A small helical binder must solve two chemical problems at this site on the target, a DUF5069 domain-containing protein from Verrucomicrobiota. It has to cover aromatic and aliphatic side chains spread over helices and loops, while accommodating the charges and backbone polar groups among them. Every structure here is a model, and every effect on binding is a prediction.

Target sequence: MPSVPGLRSAREKVGRLVYFGRMLDKVRLHARGLLPPDFVTNLGYGVPRSLDGRCCTFLGVRYEALVARVLQGGSDEEILAWAHANGTPRSDADCELFNAFMSKRGWRDDGSETLRRRIVEFGLTGKPIDTYFDLFDYDEGRAS

Starting binder, 78 residues: GDEEEAQELIEEAEEIIIELAEAKDSGDEEKMEELMERFEEFKERYEEASERFRENPELTGAANELAFLFEIAARLAR

Here is the predicted structure of the unmutated complex.
Amino acid sequence: MPSVPGLRSAREKVGRLVYFGRMLDKVRLHARGLLPPDFVTNLGYGVPRSLDGRCCTFLGVRYEALVARVLQGGSDEEILAWAHANGTPRSDADCELFNAFMSKRGWRDDGSETLRRRIVEFGLTGKPIDTYFDLFDYDEGRAS
Amino acid sequence: GDEEEAQELIEEAEEIIIELAEAKDSGDEEKMEELMERFEEFKERYEEASERFRENPELTGAANELAFLFEIAARLAR
């Protein structure tokens, strides 16, 4: 699948957190009608085990409240600060655990079977994909 | 036309979402009641137009955007 302008890698950090920036990109793109349909099913409302859902649960904010905040504009850092102020305070150690979980999601865990099916569905059999973050990089053209 | 109508609904949905979130945060019950009426009017407009938008290939993006915004607004309204 071709790259999506404005959608950053899940590995990129905002502050101390992987994934958060990508989640914001998806909201911004979708609110402008620019998010491809394949990504719509993974948005964070109603799917608590999605990466969006897990990120929101970690921060202690509802996905729809995050969307409302993103629609008001502002920088990634301002929105993250809002999330900390309106959600659960998180230490450096908490963020380290979150980052480890997110970046290894799909590797020898309860997400692995679904990841394996997605690799086949995306035509990526044979690629060195062990995690969902790997899957995104290959699917979106950041890796080959 | 349909393109202008879709954009108007998108702008309305975004405004409703922002105001619902602010009213919930502040506990402003009078404002919430006003917004619920506004949301119901928006919902009727959206439901009337949504099939036309989904069947028009030039409006696929707008239709997807509206479906997303409608769901967010509905969750805030609950």

The binder initially meets the target through helix 1 (E14, I17, I18) and helix 3 (E65, F68, E71, I72, R75, L76). Each round mutates the best binder so far, the parent sequence, and is compared with it.

## Round 1: E51→Q

With E51→Q, predicted binding stays about the same. This helix 2 position makes no lasting contact with the target as either residue, so removing its charge probably matters little there. The parent sequence is kept.

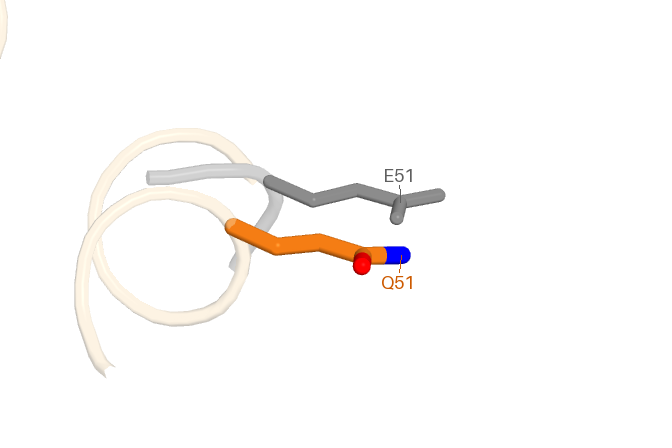
E51→Q has no target residue near enough to draw; close-ups show old side chains in gray, new ones in orange and target residues in blue. The close-ups each come from a single predicted structure, whose polar contacts are dashed; the text counts only contacts that most of the models share.

## Round 2: E22→S, F68→V, R75→Y

The combination of E22→S, F68→V and R75→Y seems to hurt predicted binding badly, and the binder cannot be placed reliably. In the parent, F68 lies against target H30, L43, Y45, Y63 and V67, a span that valine is probably too small to cover. R75 meets target Y45 and E64, while E22 only grazes target Q72. No single mutation can be blamed, and all are discarded.

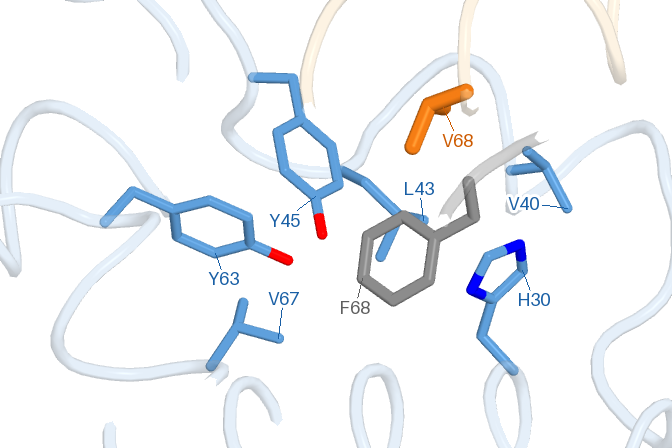
F68→V with target H30, V40, L43, Y45, Y63 and V67.

## Round 3: R75→F

Given R75→F alone, the binder is predicted to bind far worse, with no dependable placement. Arginine offers a flexible hydrocarbon stem to target Y45 and a positive tip near target E64. A rigid, uncharged ring presumably cannot serve both neighbors. R75 stays.

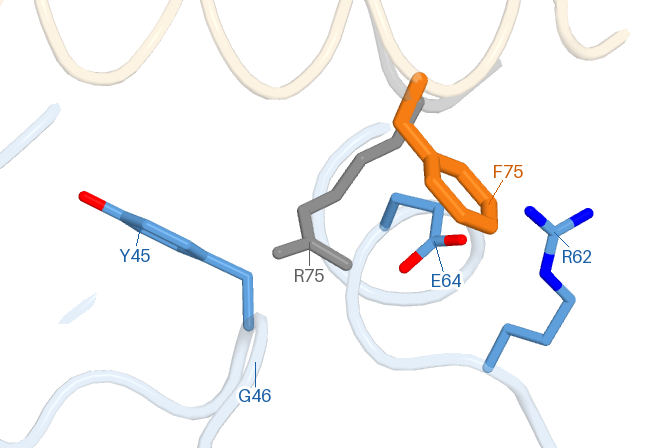
R75→F, laid onto the parent's pose, with target Y45, G46, R62 and E64.

## Round 4: I18→Y, N64→Q, E71→Y

Predicted binding falls sharply with I18→Y, N64→Q and E71→Y, and the binding geometry becomes uncertain. In the parent, I18 rests against target L71 and Q72, E71 lies against target Y45, and N64 brushes target H30 and P37. All the replacements are larger, so crowding is plausible, though its source is unresolved. None is kept.

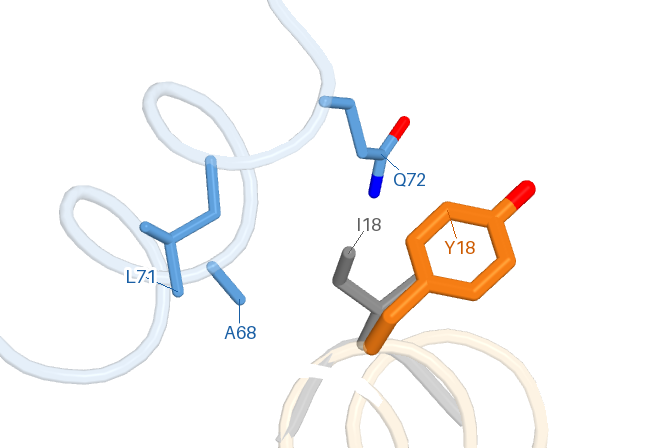
I18→Y, laid onto the parent's pose, with target A68, L71 and Q72.

## Round 5: F68→I, L69→M, R75→V

Together, F68→I, L69→M and R75→V appear very damaging to modeled binding, leaving no trustworthy arrangement of the complex. Binder L69 has only slight contact with target L71, but the other mutations replace a broad ring and a long cation with compact, branched groups. Hydrophobicity may be no substitute for shape and reach. The parent stands.

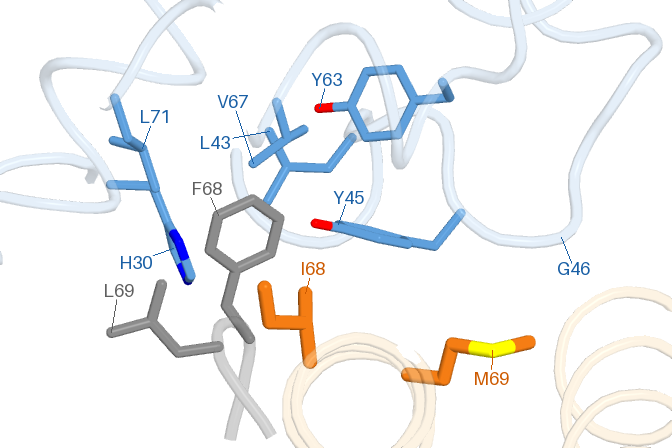
F68→I and L69→M with target H30, L43, Y45, G46, Y63, V67 and L71.

## Round 6: E65→Q

If the binder is given E65→Q, it is predicted to bind far better. The glutamate touches target A31, R32 and G33 and hydrogen-bonds to the G33 backbone. Glutamine stays against A31 and R32 but bonds to the A31 backbone, and binder R75 gains a hydrogen bond to the backbone of target Y45.

Backbone carbonyls tend to be exposed where a helix ends, as the target's does here. An amide can donate a hydrogen bond to them and a carboxylate cannot, which may explain the gain. This variant becomes the parent sequence.

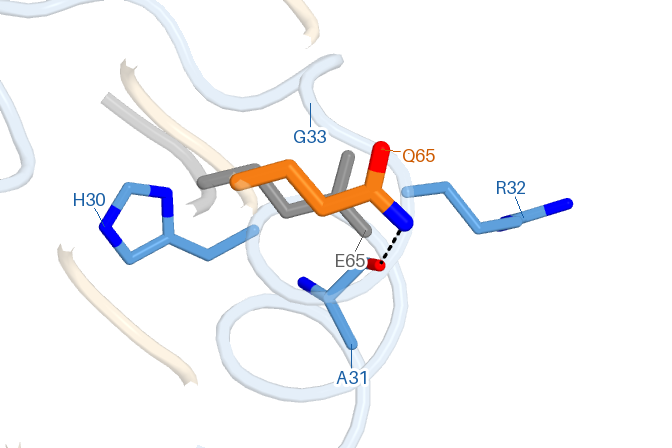
E65→Q with target H30, A31, R32 and G33.

## Round 7: I17→E, R75→Y, L76→A

With I17→E, R75→Y and L76→A, expected binding drops steeply and no reliable complex emerges. Glutamate brings charge to the position facing nonpolar target A68 and L71, and alanine shortens the side chain resting on target E64. Tyrosine replaces an arginine that engages both target Y45 and E64. Any of these could contribute, and all are dropped.

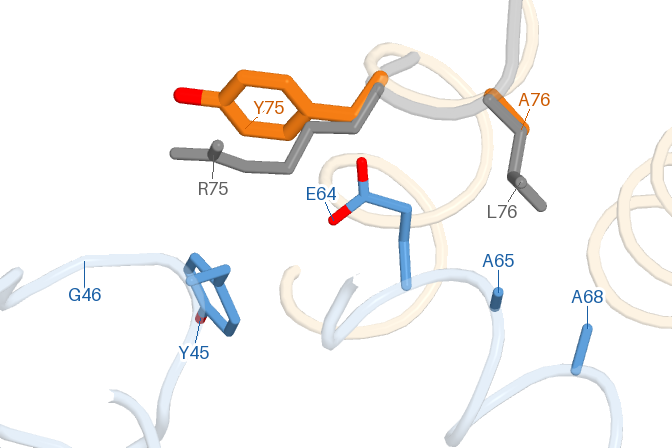
R75→Y and L76→A, laid onto the parent's pose, with target Y45, G46, E64, A65 and A68.

## Round 8: G61→L

The G61→L mutation seems to hurt greatly in the prediction. Glycine on helix 3 just skims target G33. Leucine makes contact with target R32, but binder I18 loses its contact with target L71. The added bulk may shift the whole binder, so that a local gain costs packing on another helix. G61 is retained.

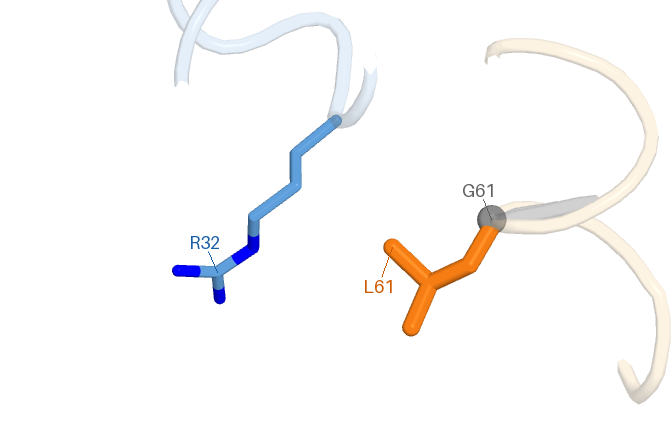
G61→L, with the old binder laid onto the new pose, beside target R32.

## Round 9: E14→K, I17→V, E30→K

Given E14→K, I17→V and E30→K, the binder is expected to bind better. E14 only grazes target A31 and L71 in the parent, whereas K14 settles against L71. V17 preserves the contacts with target A68 and L71, and binder position 30, on helix 2, stays clear of the target. Binder R75 loses its hydrogen bond to the target Y45 backbone.

Lysine's long stem or the binder's reduced negative charge could help, but the effects cannot be separated. All three mutations enter the parent sequence.

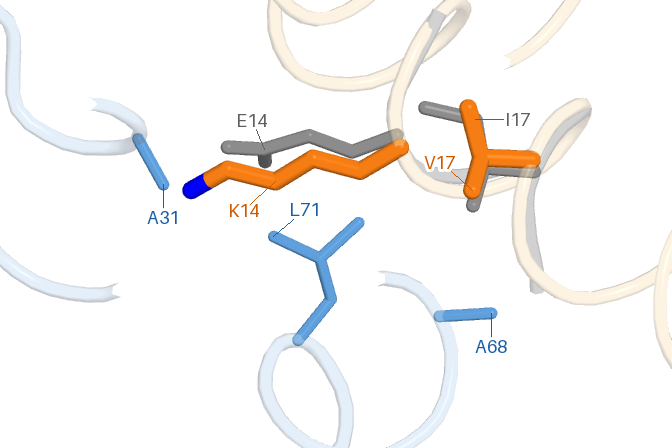
I17→V and E14→K with target A31, A68 and L71.

## Round 10: S26→A, A74→Q, R75→G

Computed binding goes down with S26→A, A74→Q and R75→G. Binder positions 26 and 74 make no persistent target contact before or after. Glycine gives up arginine's packing against target Y45 and its salt bridge to target E64, leaving a backbone hydrogen bond to target R62. Binder K14 and L69 also lose touch with target L71. The missing arginine is the likeliest cause, although it is not isolated here. The parent is unchanged.

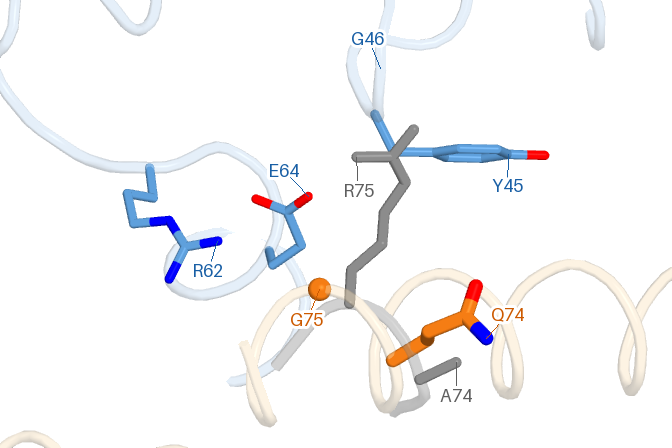
R75→G and A74→Q with target Y45, G46, R62 and E64.

## Round 11: A21→S, D25→M, F68→D

The set A21→S, D25→M and F68→D looks severely harmful to predicted binding, and the binder's position becomes doubtful. Binder A21 and D25 only brush target A68 and N86, respectively. F68, however, covers target H30, A31, L43, Y45 and V67. Burying a small carboxylate on this largely nonpolar surface should cost both packing and hydration, making it the main suspect. The set is rejected.

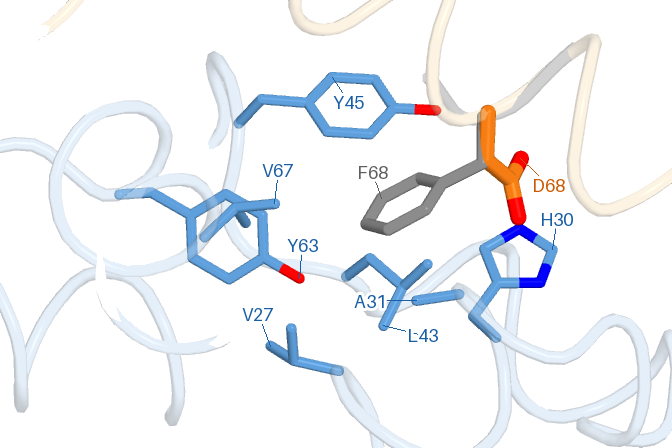
F68→D, laid onto the parent's pose, with target V27, H30, A31, L43, Y45, Y63 and V67.

## Round 12: E71→Q

With E71→Q, the binder will likely bind worse, according to the model. Both side chains lie against target Y45, and glutamine even adds a hydrogen bond to it. The contacts do not explain the decline, a reminder that an extra hydrogen bond need not be a net gain. E71 remains.

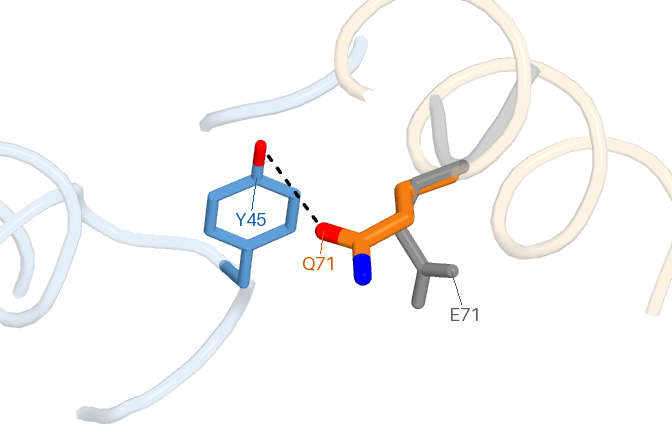
E71→Q with target Y45.

## Round 13: I18→V, E22→Y, R75→V

Predicted binding declines heavily with I18→V, E22→Y and R75→V. V18 loses isoleucine's contacts with target L71 and Q72 and merely grazes target A68. Y22 finds no lasting partner, where glutamate brushed target Q72. V75 still touches target Y45 but loses the packing and salt bridge with target E64. Shortening side chains on both contacting helices probably accounts for the loss, and the parent is kept.

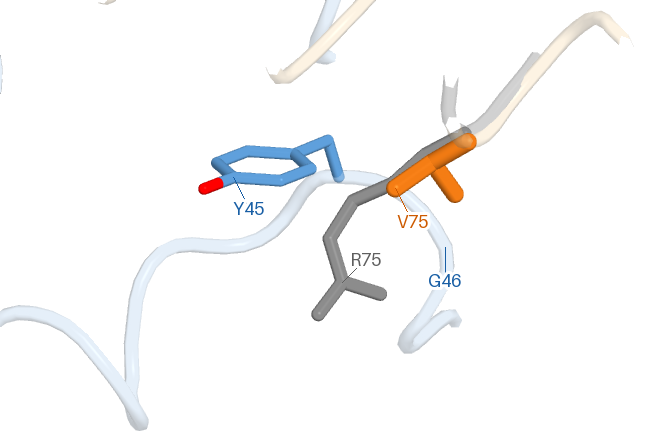
R75→V, with the old binder laid onto the new pose, beside target Y45 and G46.

## Round 14: E22→L, D25→E, N64→L

The combination of E22→L, D25→E and N64→L seems to help predicted binding. L22, like its predecessor, only skims target Q72. The longer E25 hydrogen-bonds to target W82, whereas aspartate just brushed target N86. N64 had slight contact with target H30, while L64 bonds to it through the backbone and rests against the nonpolar ring of target P37.

Other contacts rearrange. Binder K14 moves from target L71 to A31, bonding to its backbone. Binder Q65 trades packing against target A31 and R32 for H30 and G33, and adds a bond to the H30 backbone. The benefit may be shared among these changes, and all three mutations are carried forward.

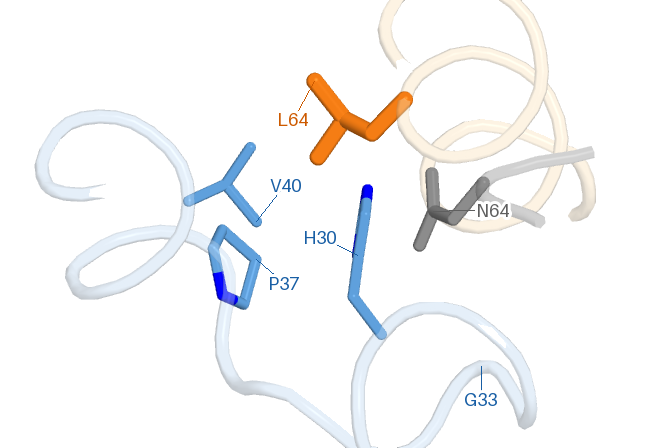
N64→L with target H30, G33, P37 and V40.

## Round 15: E25→Q, Q65→E, I72→D

If given E25→Q, Q65→E and I72→D, the binder is expected to bind much worse, and it has no convincing placement. Q65→E reverses the favorable mutation of round 6, removing the amide that bonds to the target H30 and A31 backbone. I72→D puts a negative charge against target Y45, Y63, V67 and the acidic E64. E25→Q alters the partner of target W82. The first two look most costly, and none is adopted.

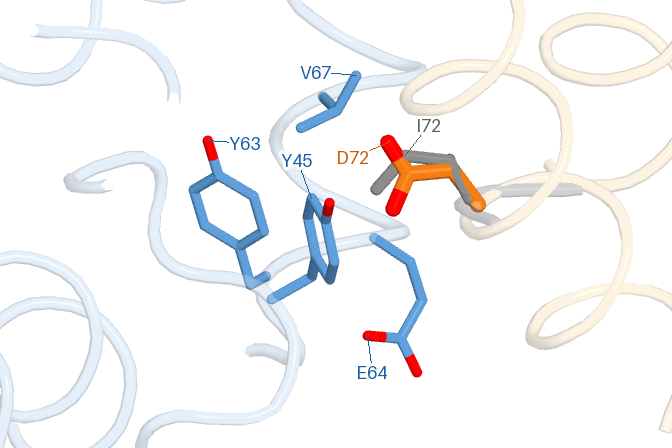
I72→D, laid onto the parent's pose, with target Y45, Y63, E64 and V67.

## Round 16: I18→L, L64→Y, E71→D

Modeled binding goes far down with I18→L, L64→Y and E71→D. L18 still meets target L71 and Q72, Y64 target P37, and D71 target Y45. However, position 64 loses its backbone bond to target H30, binder K14 leaves target A31, and binder Q65 loses its bond to the H30 backbone. Binder Q65 and F68 gain contact with A31, apparently without compensating. The bulky tyrosine may disturb this network, but it is not tested alone. The parent stands.

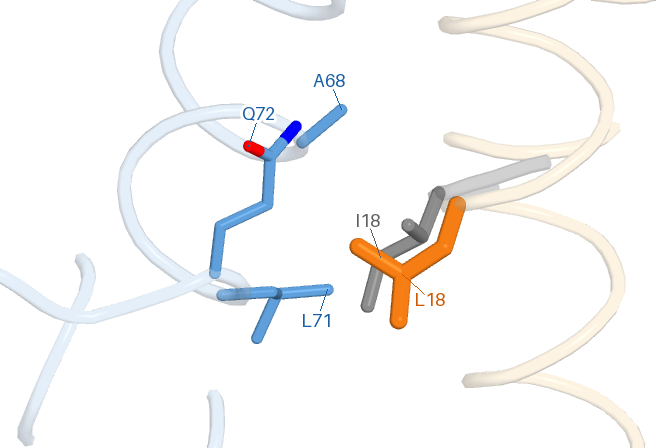
I18→L with target A68, L71 and Q72.

## What the target favors

The best design is that of round 14, carrying E14→K, I17→V, E22→L, D25→E, E30→K, N64→L and E65→Q. It is predicted to bind far better than the starting binder, and its interface is modeled with confidence.

Final sequence: GDEEEAQELIEEAKEIVIELALAKESGDEKKMEELMERFEEFKERYEEASERFRENPELTGAALQLAFLFEIAARLAR

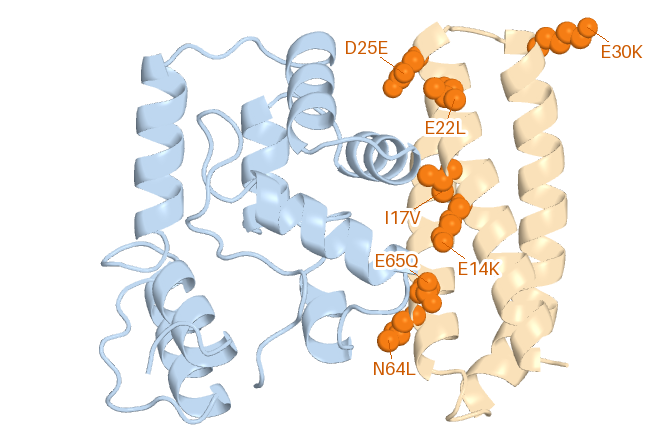
The final complex, with the target in pale blue, the binder in pale orange and side chains that differ from the start as orange spheres.

The predictions favor a nonpolar center, with binder F68 and I72 covering the patch around target Y45, Y63 and V67, and V17 and I18 against target L71. Single mutations give the clearest guidance around that center: an amide at binder position 65 for the target backbone near A31, arginine at 75 between target Y45 and E64, glutamate at 71 beside target Y45, and little bulk at 61. Binder K14 near target A31, E25 near W82 and L64 against P37 are favored only as parts of combinations.

The predictions argue against aromatic or short side chains at binder position 75. Less directly, they disfavor shrinking F68, placing acids at 17, 68 or 72, and adding contacts that unsettle the rest of the interface.